Client: My target is a phospholipase D family protein from Betaproteobacteria, possibly just one domain: PDGGAEALVLKAIGAARSSMRVAAYSFTSPPVTRALLAAKRRGVNVAVVVDDKGNRAKSSKQALNLLVNAGIPTRTIDAYAIHHDKYLVIDAEHVETGSFNYSASAASRNSENVIVVWNNPQLASRYLTHWQSRFDQGTPYR

My starting binder is a nanobody, numbered sequentially rather than by an antibody scheme: QVQLVESGGGLVQVGGSLRLSCVVSGSVDDIIIMGWYRQAPGKRREMVADIIPSGKTVYAGSVKGRFTISRDNAKKTSYLQMNNVKPEDTGVYYCRLQSLYTYWGQGTQVTVSS

In silico complex, binder last:
Amino acid sequence: PDGGAEALVLKAIGAARSSMRVAAYSFTSPPVTRALLAAKRRGVNVAVVVDDKGNRAKSSKQALNLLVNAGIPTRTIDAYAIHHDKYLVIDAEHVETGSFNYSASAASRNSENVIVVWNNPQLASRYLTHWQSRFDQGTPYR
Amino acid sequence: QVQLVESGGGLVQVGGSLRLSCVVSGSVDDIIIMGWYRQAPGKRREMVADIIPSGKTVYAGSVKGRFTISRDNAKKTSYLQMNNVKPEDTGVYYCRLQSLYTYWGQGTQVTVSS
């Protein structure tokens, strides 16, 4: 746990200016949650889809409730055995992806890798298509 | 209710030009992508061009250099300028809008005659 993966994820979120689409498995991280809320406050159009079973614990519910209370469209998906995706699509042109669950374990205990591909609308469009398919199959978190 | 209305389709001679327009009406949140797809008889609908808020564009290889997508955010309109058209450009052209959801227009026919 060298902190580089989390730092890069937070940098990518901080760069968002118009839109952000988040796909996640386990979603519990307070720093990532705060970054998404900050993006929403900046006027970024944020929407999130996460695995259903992987987010039933109290820490996940706390994180997801903060997103919903801020007006961020948030869904859980159970159409697959595991929604194991972990990526951000930012401004329809940047993609962050890798092994990093947006969780404390990923930040401090696990060996993780993250890559950000900047300025690639073609790649981003393909990820958005994937994201939209998963979001459409999800259930609003309430 | 969000509606996408295409216009500008029709008959055009090989080598000619045509400009398609797509007007978005209704209440839609932030638009992430405006784009154009097309479907030839007996074929699957394929991407032609996308444009994102920064103005960056993506084109299918078959139209790159001949077609230009643009958008007018104030008018909620996207345009597809089709130059040097070929017979294989014949098909129904659909406007696409991506926001929180994907929206499609009803399509406008483009027919390239030799």
């Amino acid at each position: 746990p060298d902190g580089g993966a989390e730092a890069l994820v937070l940098k990518a979120i901080g760069a968002a200016r118009s839109s952000m689409r988040v796909a996640a498995y386990s979603f519990t991280s307070p720093p990532v949650t705060r970054a998404l809320l900050a993006a929403k406050r900046r006027g970024v159009n944020v929407a999130v889809v996460v695995d259903d079973k992987g987010n039933r614990a109290k820490s996940s519910k706390q994180a997801l409730n903060l997103l919903v209370n801020a007006g961020i469209p948030t869904r859980t998906i159970d159409a697959y055995a595991i929604h194991h995706d972990k990526y951000l699509v930012i401004d329809a042109e940047h993609v962050e992806t890798g092994s990093f669950n947006y969780s404390a374990s990923a930040a401090s205990r696990n060996s993780e890798n993250v890559i950000v591909v900047w300025n690639n609308p073609q790649l981003a469009s393909r990820y958005l298509t994937h994201w939209q398919s998963r979001f459409d199959q999800g259930t609003p978190y309430r | 209710q969000v509606q996408l209305v295409e216009s500008g389709g029709g008959l055009v001679q090989v080598g000619g030009s045509l400009r398609l327009s797509c007007v978005v009406s209704g209440s839609v949140d932030d638009i992430i992508i405006m784009g154009w797809y097309r479907q030839a008889p007996g074929k699957r609908r394929e991407m032609v061009a996308d444009i994102i808020p920064s103005g960056k564009t993506v084109y299918a290889g078959s139209v790159k250099g001949r077609f230009t997508i643009s958008r007018d955010n104030a008018k909620k309109t996207s345009y597809l300028q089709m130059n040097n058209v070929k017979p294989e450009d014949t098909g129904v052209y659909y406007c696409r809008l991506q926001s929180l959801y994907t929206y499609w227009g009803q399509g406008t026919q483009v027919t390239v005659s030799s």

Where does it sit?

Consultant: All the structures and binding effects here are computer predictions, not laboratory measurements. The site spans strands, loops and a helical stretch from the target's Pro121 to Asp136. The binder's CDR1 loop lies by the target's Ser19 and Asn45, CDR2 by Ala92, Glu93 and Pro121, and CDR3 by Arg21, Pro73, Arg75, Gln132 and Phe135. Each design mutates the template, meaning the best binder up to that point.

Client: With threonine in place of Lys56, does the binder hold on as well as before?

Consultant: No, it is predicted to hold less well. In CDR2, Lys56 forms a salt bridge with the target's Glu93, hydrogen-bonds to Asn119 and rests against Pro121. Short, uncharged threonine only grazes Glu93 and Pro121, so the lost reach and charge probably explain the drop.

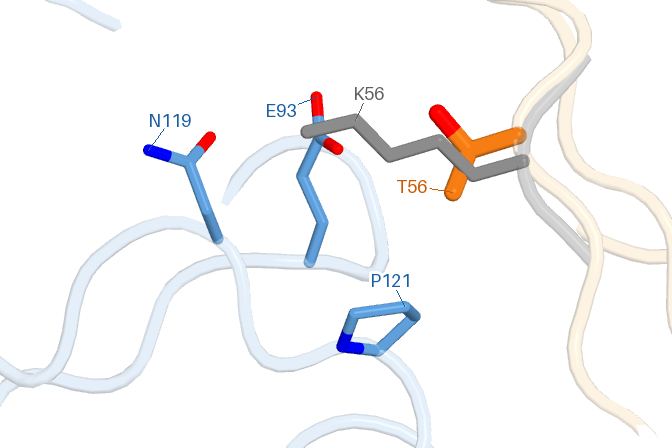
Threonine in place of Lys56 near the target's Glu93, Asn119 and Pro121, with the old side chain gray, the new one orange and target residues blue. Only one of the repeated predictions is pictured each time, with dashes for its possible hydrogen bonds; only those that persist from model to model count as bonds in the text.

Client: Which way does binding move with tyrosine in place of Val58 and aspartate in place of Ser99?

Consultant: Sharply downward in the prediction. Val58 sits against the target's Pro121 and Gln122, and Ser99 makes a backbone hydrogen bond with Arg21. The variant has no reliable placement. Tyrosine may be too bulky, but either mutation could be responsible.

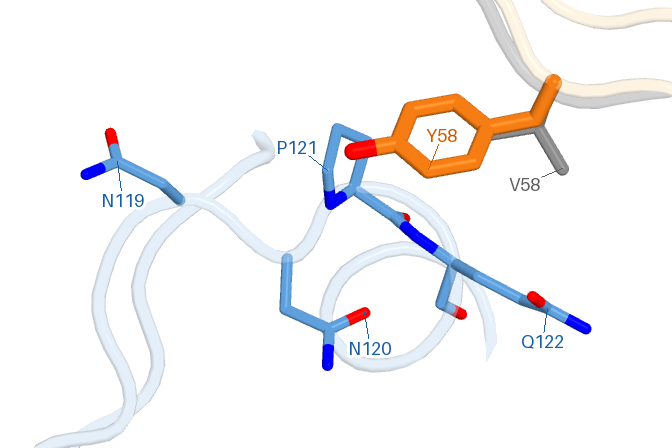
Tyrosine in place of Val58, overlaid on the earlier pose near the target's Pro121 and Gln122.

Client: Should I avoid proline in place of Ile33 with asparagine in place of Gln98?

Consultant: Yes, predicted binding falls steeply. Ile33 brushes the target's Ala92, Ser125 and Leu128, while Gln98 hydrogen-bonds to Gln132. The variant's position is uncertain; proline could distort CDR1, or the shorter asparagine could miss its partner.

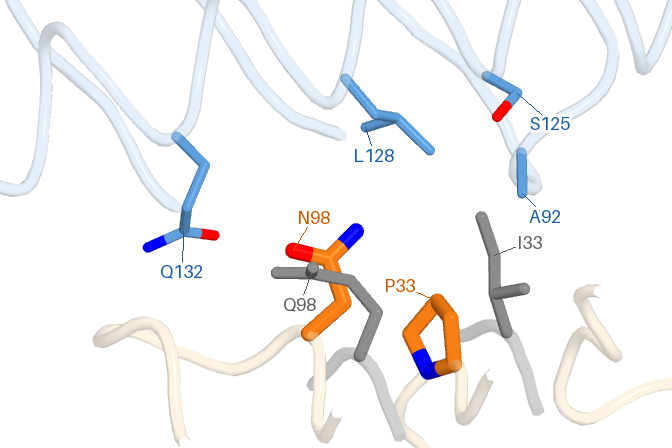
Proline in place of Ile33 and asparagine in place of Gln98, with the target's Ala92, Leu128 and Gln132.

Client: What's your verdict on arginine in place of Lys56 with asparagine in place of Val58?

Consultant: A major hindrance, as modelled, with no dependable docking arrangement. Arginine keeps the charge that pairs with the target's Glu93 but changes its shape, while asparagine puts a polar group beside Pro121. Their effects can't be separated.

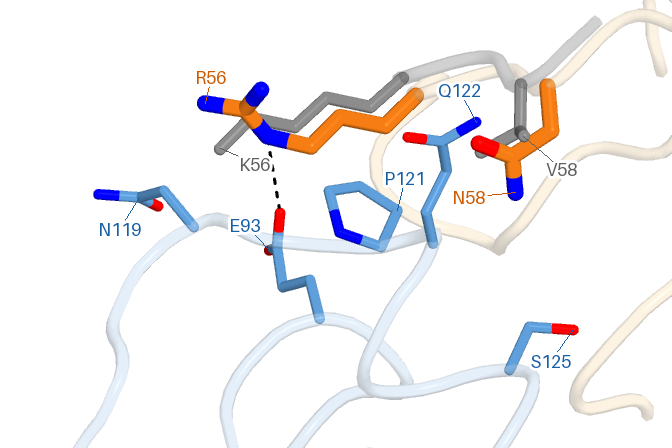
Arginine in place of Lys56 and asparagine in place of Val58, near the target's Glu93, Pro121 and Gln122.

Client: How does alanine in place of Ile52, with threonine in place of Ser54, stack up against the template?

Consultant: Far behind in predicted binding. Ile52 covers the target's Ala92 and Glu93, which Ser54 only skims. No convincing complex emerges. Alanine may leave a gap, though threonine could contribute too.

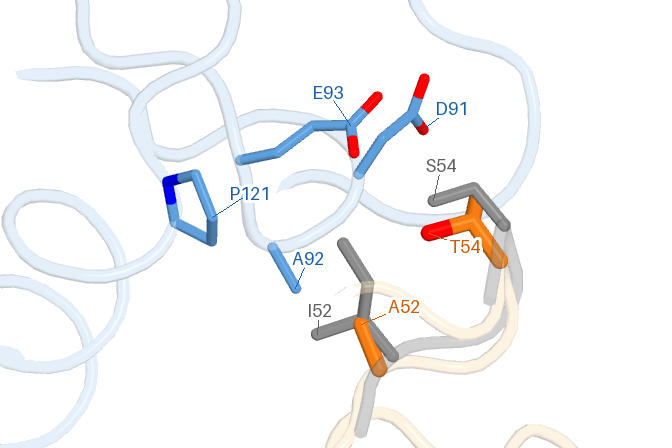
Alanine in place of Ile52 and threonine in place of Ser54, by the target's Ala92 and Glu93.

Client: Does the grip hold with phenylalanine in place of Asp50 and tyrosine in place of Leu100?

Consultant: No, the predicted grip weakens. Asp50 hardly reaches the target's Ser125, whereas phenylalanine leans on both Ser125 and Pro121. Tyr100 keeps leucine's contact with Pro73 and its backbone hydrogen bond to Gln132, but trades Phe135 for Asn45. The binder's Tyr101 also loses its hydrogen bond to the target's Arg75. The CDR3 losses may outweigh the gains.

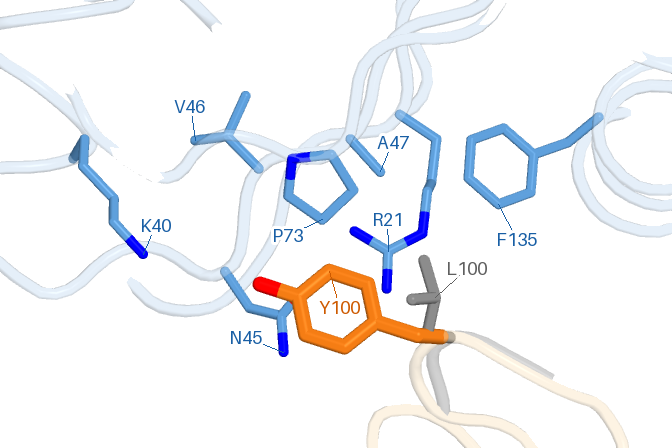
Tyrosine in place of Leu100, among the target's Asn45, Pro73 and Phe135.

Client: Where does binding go with asparagine in place of Asp30 and isoleucine in place of Val58?

Consultant: It stays about flat in the prediction. Asn30 meets the target's Asn45 as aspartate does, and Ile58 keeps valine's contacts with Pro121 and Gln122. Both mutations are conservative, and the template stays unchanged.

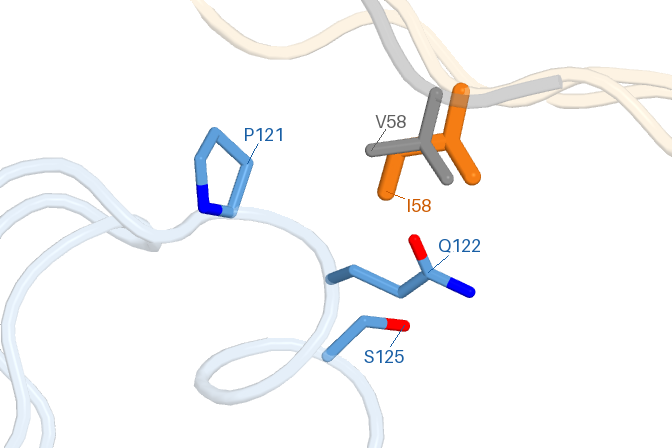
Isoleucine in place of Val58, beside the target's Pro121 and Gln122.

Client: Is glutamate in place of Leu100 something to avoid?

Consultant: Yes, expected binding drops heavily, and the binder finds no trustworthy position. Leucine nestles against the target's nonpolar Pro73 and Phe135, where burying a charge is probably costly. Since this mutation comes alone, the loss belongs to it.

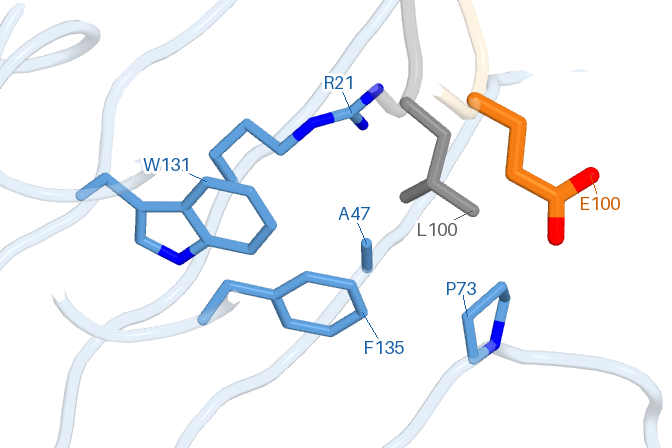
Glutamate in place of Leu100, near the target's Pro73 and Phe135.

Client: Is tyrosine in place of both Ile32 and Ile33 a help, a hindrance or neither?

Consultant: A serious hindrance, by prediction. Ile32 touches the target's Ser19, and Ile33 lies at the edge of Ala92 and Leu128. The variant can't be placed with confidence; neighboring rings may overcrowd this part of CDR1.

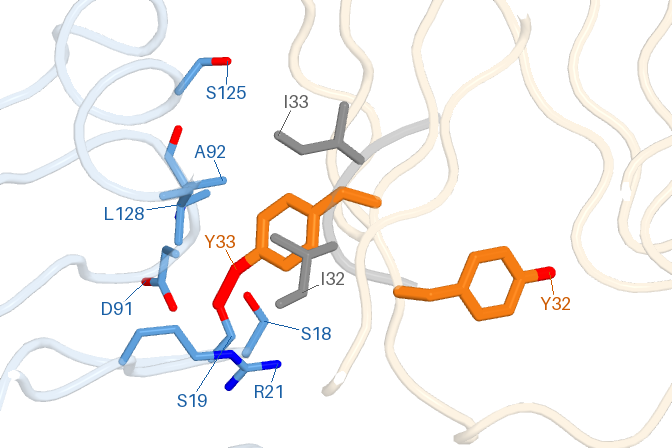
Tyrosine in place of Ile32 and Ile33, near the target's Ser19, Ala92 and Leu128.

Client: How does tyrosine in place of Ile32, with lysine in place of Ser54, compare with the template?

Consultant: Far behind it, as computed, again without a settled pose. Lysine might in principle pair with the target's nearby Glu93, but nothing shows that. Tyr32 is common to this design and the previous one, which suggests a poor fit near Ser19 without isolating it.

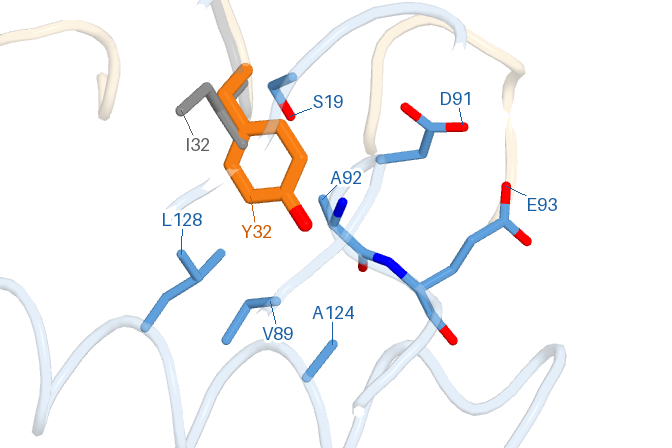
Tyrosine in place of Ile32, overlaid on the earlier pose near the target's Ser19, Ala92 and Leu128.

Client: Does it hold on as well with leucine in place of Ile52 and arginine in place of Lys56?

Consultant: No, less well in the prediction. Leu52 still covers the target's Ala92 and Glu93. Arg56 keeps the Glu93 salt bridge and Pro121 contact, and hydrogen-bonds to Asn119's backbone. The binder's Ile33 even settles against Ala92, so the contacts don't explain the decline.

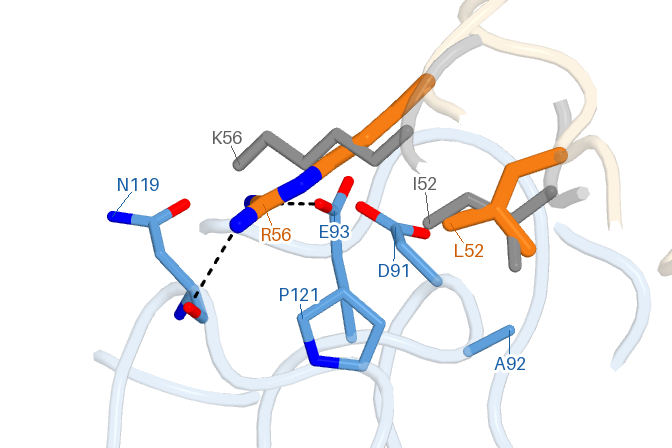
Leucine in place of Ile52 and arginine in place of Lys56, with the target's Ala92, Glu93 and Asn119.

Client: Which direction does binding take with isoleucine in place of both Lys56 and Val58?

Consultant: Downward, as modelled. Ile58 retains the target's Pro121 and Gln122, but Ile56 only skirts Glu93 and Pro121. As with threonine, the salt bridge and the Asn119 hydrogen bond disappear, a plausible cause.

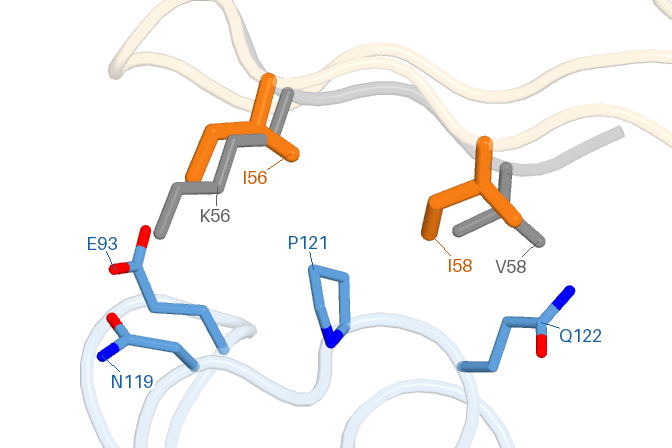
Isoleucine in place of Lys56 and Val58, near the target's Glu93, Asn119 and Pro121.

Client: Should I steer clear of tyrosine in place of Asp30 with methionine in place of Ile32?

Consultant: No, the pair boosts predicted binding. Tyr30 keeps the target's Asn45, adds contact with Ser18 and Ser19, and hydrogen-bonds to Ser18. Met32 reaches beyond Ser19 to Arg21, Ala92 and Leu128, perhaps because its flexible, unbranched chain follows the surface. The binder's Ile33 also rests on Ala92. Neither mutation earns sole credit, and both enter the template.

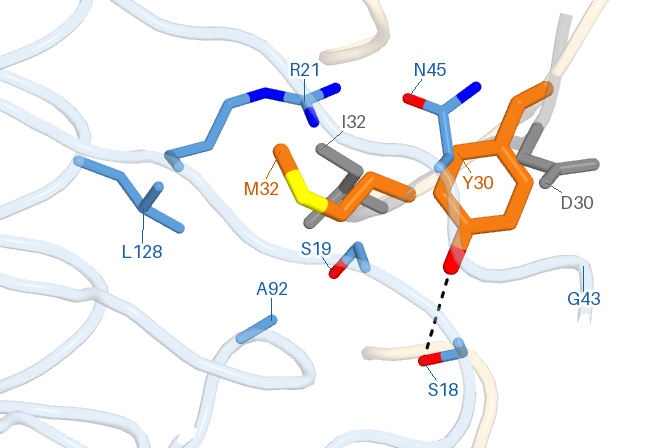
Tyrosine in place of Asp30 and methionine in place of Ile32, with the target's Ser18, Arg21, Asn45 and Leu128.

Client: Your verdict on arginine in place of Pro53 with isoleucine in place of Val58?

Consultant: A help, according to the prediction. Pro53 has no lasting target contact, and arginine merely brushes the target's Ser18. Ile58 touches Pro121, though here not Gln122. Meanwhile Tyr30 gains a hydrogen bond to Ser18's backbone and Met32 leaves Ser19. A subtle repositioning may be responsible, but the cause is unclear. Both mutations are carried forward.

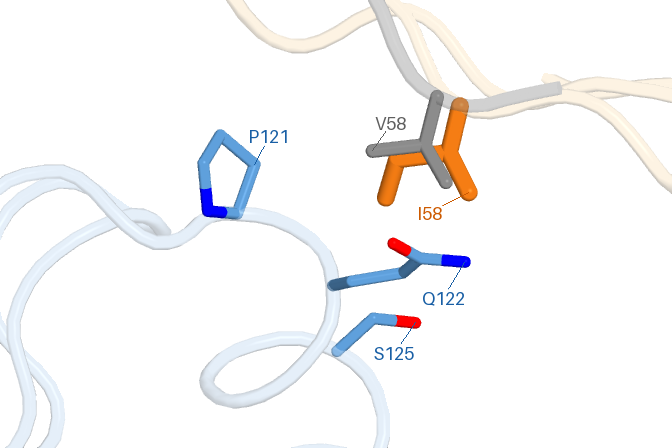
Isoleucine in place of Val58, by the target's Pro121 and Gln122.

Client: How does asparagine in place of Met32, with serine in place of Tyr101, measure up to the template?

Consultant: Behind it in predicted binding. Asn32 hydrogen-bonds to the target's Ser19 but gives up Arg21, Ala92 and Leu128. Ser101 loses tyrosine's hydrogen bond to Arg75 and scarcely meets Gln132. Both side chains seem too short for their former jobs.

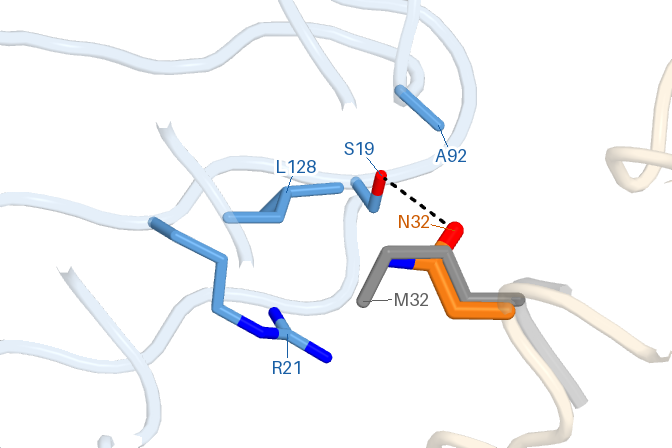
Asparagine in place of Met32, near the target's Ser19, Arg21, Ala92 and Leu128.

Client: Is the hold as good with isoleucine in place of Met32 and leucine in place of Gln98?

Consultant: No, the computed hold is weaker. Restoring Ile32 exchanges methionine's broad contact for the target's Ser19 alone. Leu98 reaches Leu128, but its nonpolar side chain can't hydrogen-bond to Gln132. Either loss could matter.

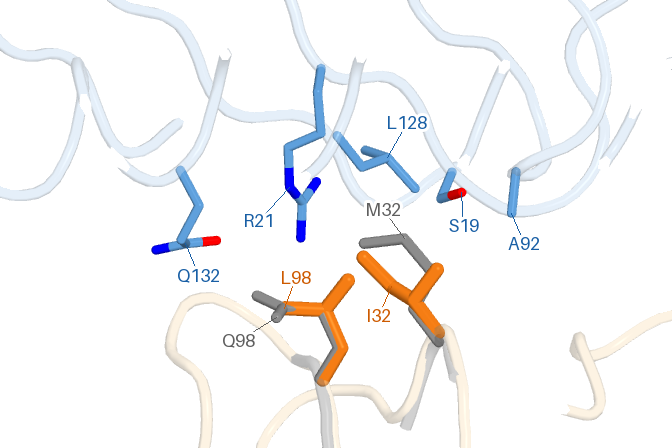
Isoleucine in place of Met32 and leucine in place of Gln98, with the target's Ser19, Leu128 and Gln132.

Client: Which way does methionine in place of Ile33 move binding?

Consultant: Upward, in the prediction. Both side chains only graze the target's Ala92 and Leu128, so the contacts don't account for the gain. Still, the mutation comes alone and earns the credit. Met33 joins the template.

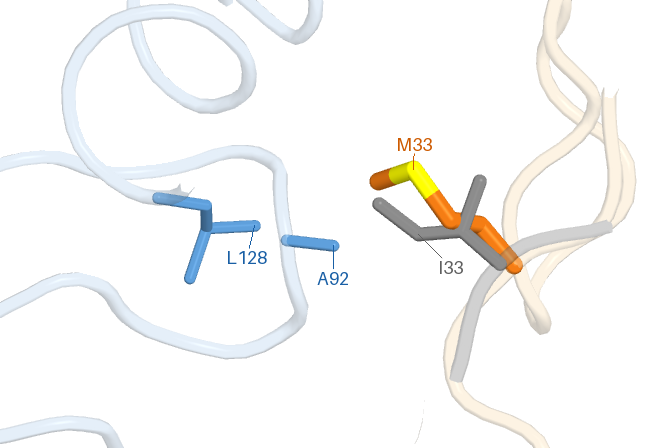
Methionine in place of Ile33, beside the target's Ala92 and Leu128.

Client: Should proline in place of Met32, with phenylalanine in place of Tyr101, be avoided?

Consultant: Yes, predicted binding plunges, and no credible pose remains. Proline restricts the backbone and lacks methionine's reach toward the target's Arg21 and Leu128. Phenylalanine lacks the hydroxyl that presumably bonds to Arg75. Either or both may be to blame.

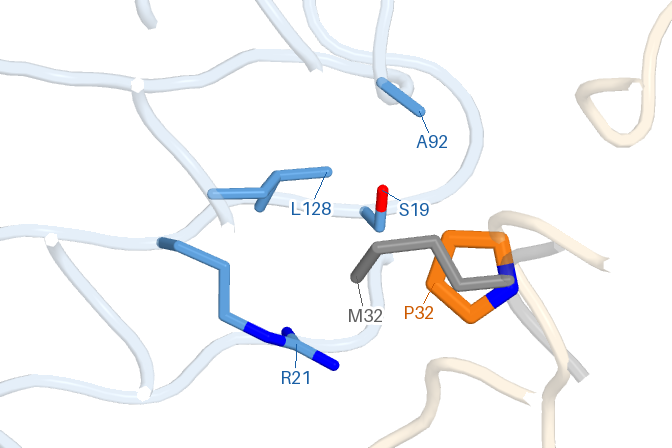
Proline in place of Met32, near the target's Arg21, Ala92 and Leu128.

Client: Which design comes out best overall?

Consultant: The one with Tyr30, Met32, Met33, Arg53 and Ile58, which has a confidently modelled interface and far better predicted binding than the start: QVQLVESGGGLVQVGGSLRLSCVVSGSVDYIMMMGWYRQAPGKRREMVADIIRSGKTIYAGSVKGRFTISRDNAKKTSYLQMNNVKPEDTGVYYCRLQSLYTYWGQGTQVTVSS

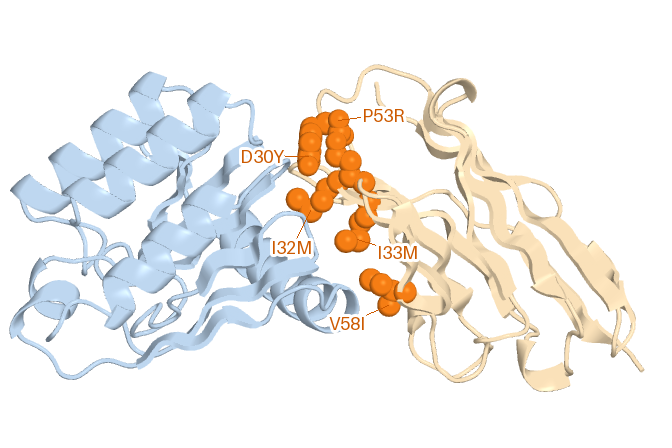
The final complex, with the target pale blue, the binder pale orange and side chains that differ from the start as orange spheres.

Client: So what does this target want from a binder?

Consultant: In CDR1, the predictions favor tyrosine at 30, hydrogen-bonding to the target's Ser18, together with flexible methionine at 32, spanning Arg21, Ala92 and Leu128. Methionine also suits 33, for unclear reasons.

In CDR2, they favor isoleucine at 52 against the target's Ala92 and Glu93, lysine at 56 for Glu93 and Asn119, and a modest branched nonpolar residue at 58 beside Pro121. Arg53 is retained, though its own contribution is unknown.

In CDR3, they favor keeping Gln98 for the target's Gln132, Leu100 for Pro73 and Phe135, and Tyr101 for Arg75.

The clearest things to avoid are glutamate at 100 and threonine at 56. With less certainty, because the mutations come in pairs, the predictions also discourage other replacements for Lys56, tyrosine or proline at 32 or 33, and removing the hydrogen-bonding groups at 98 and 101.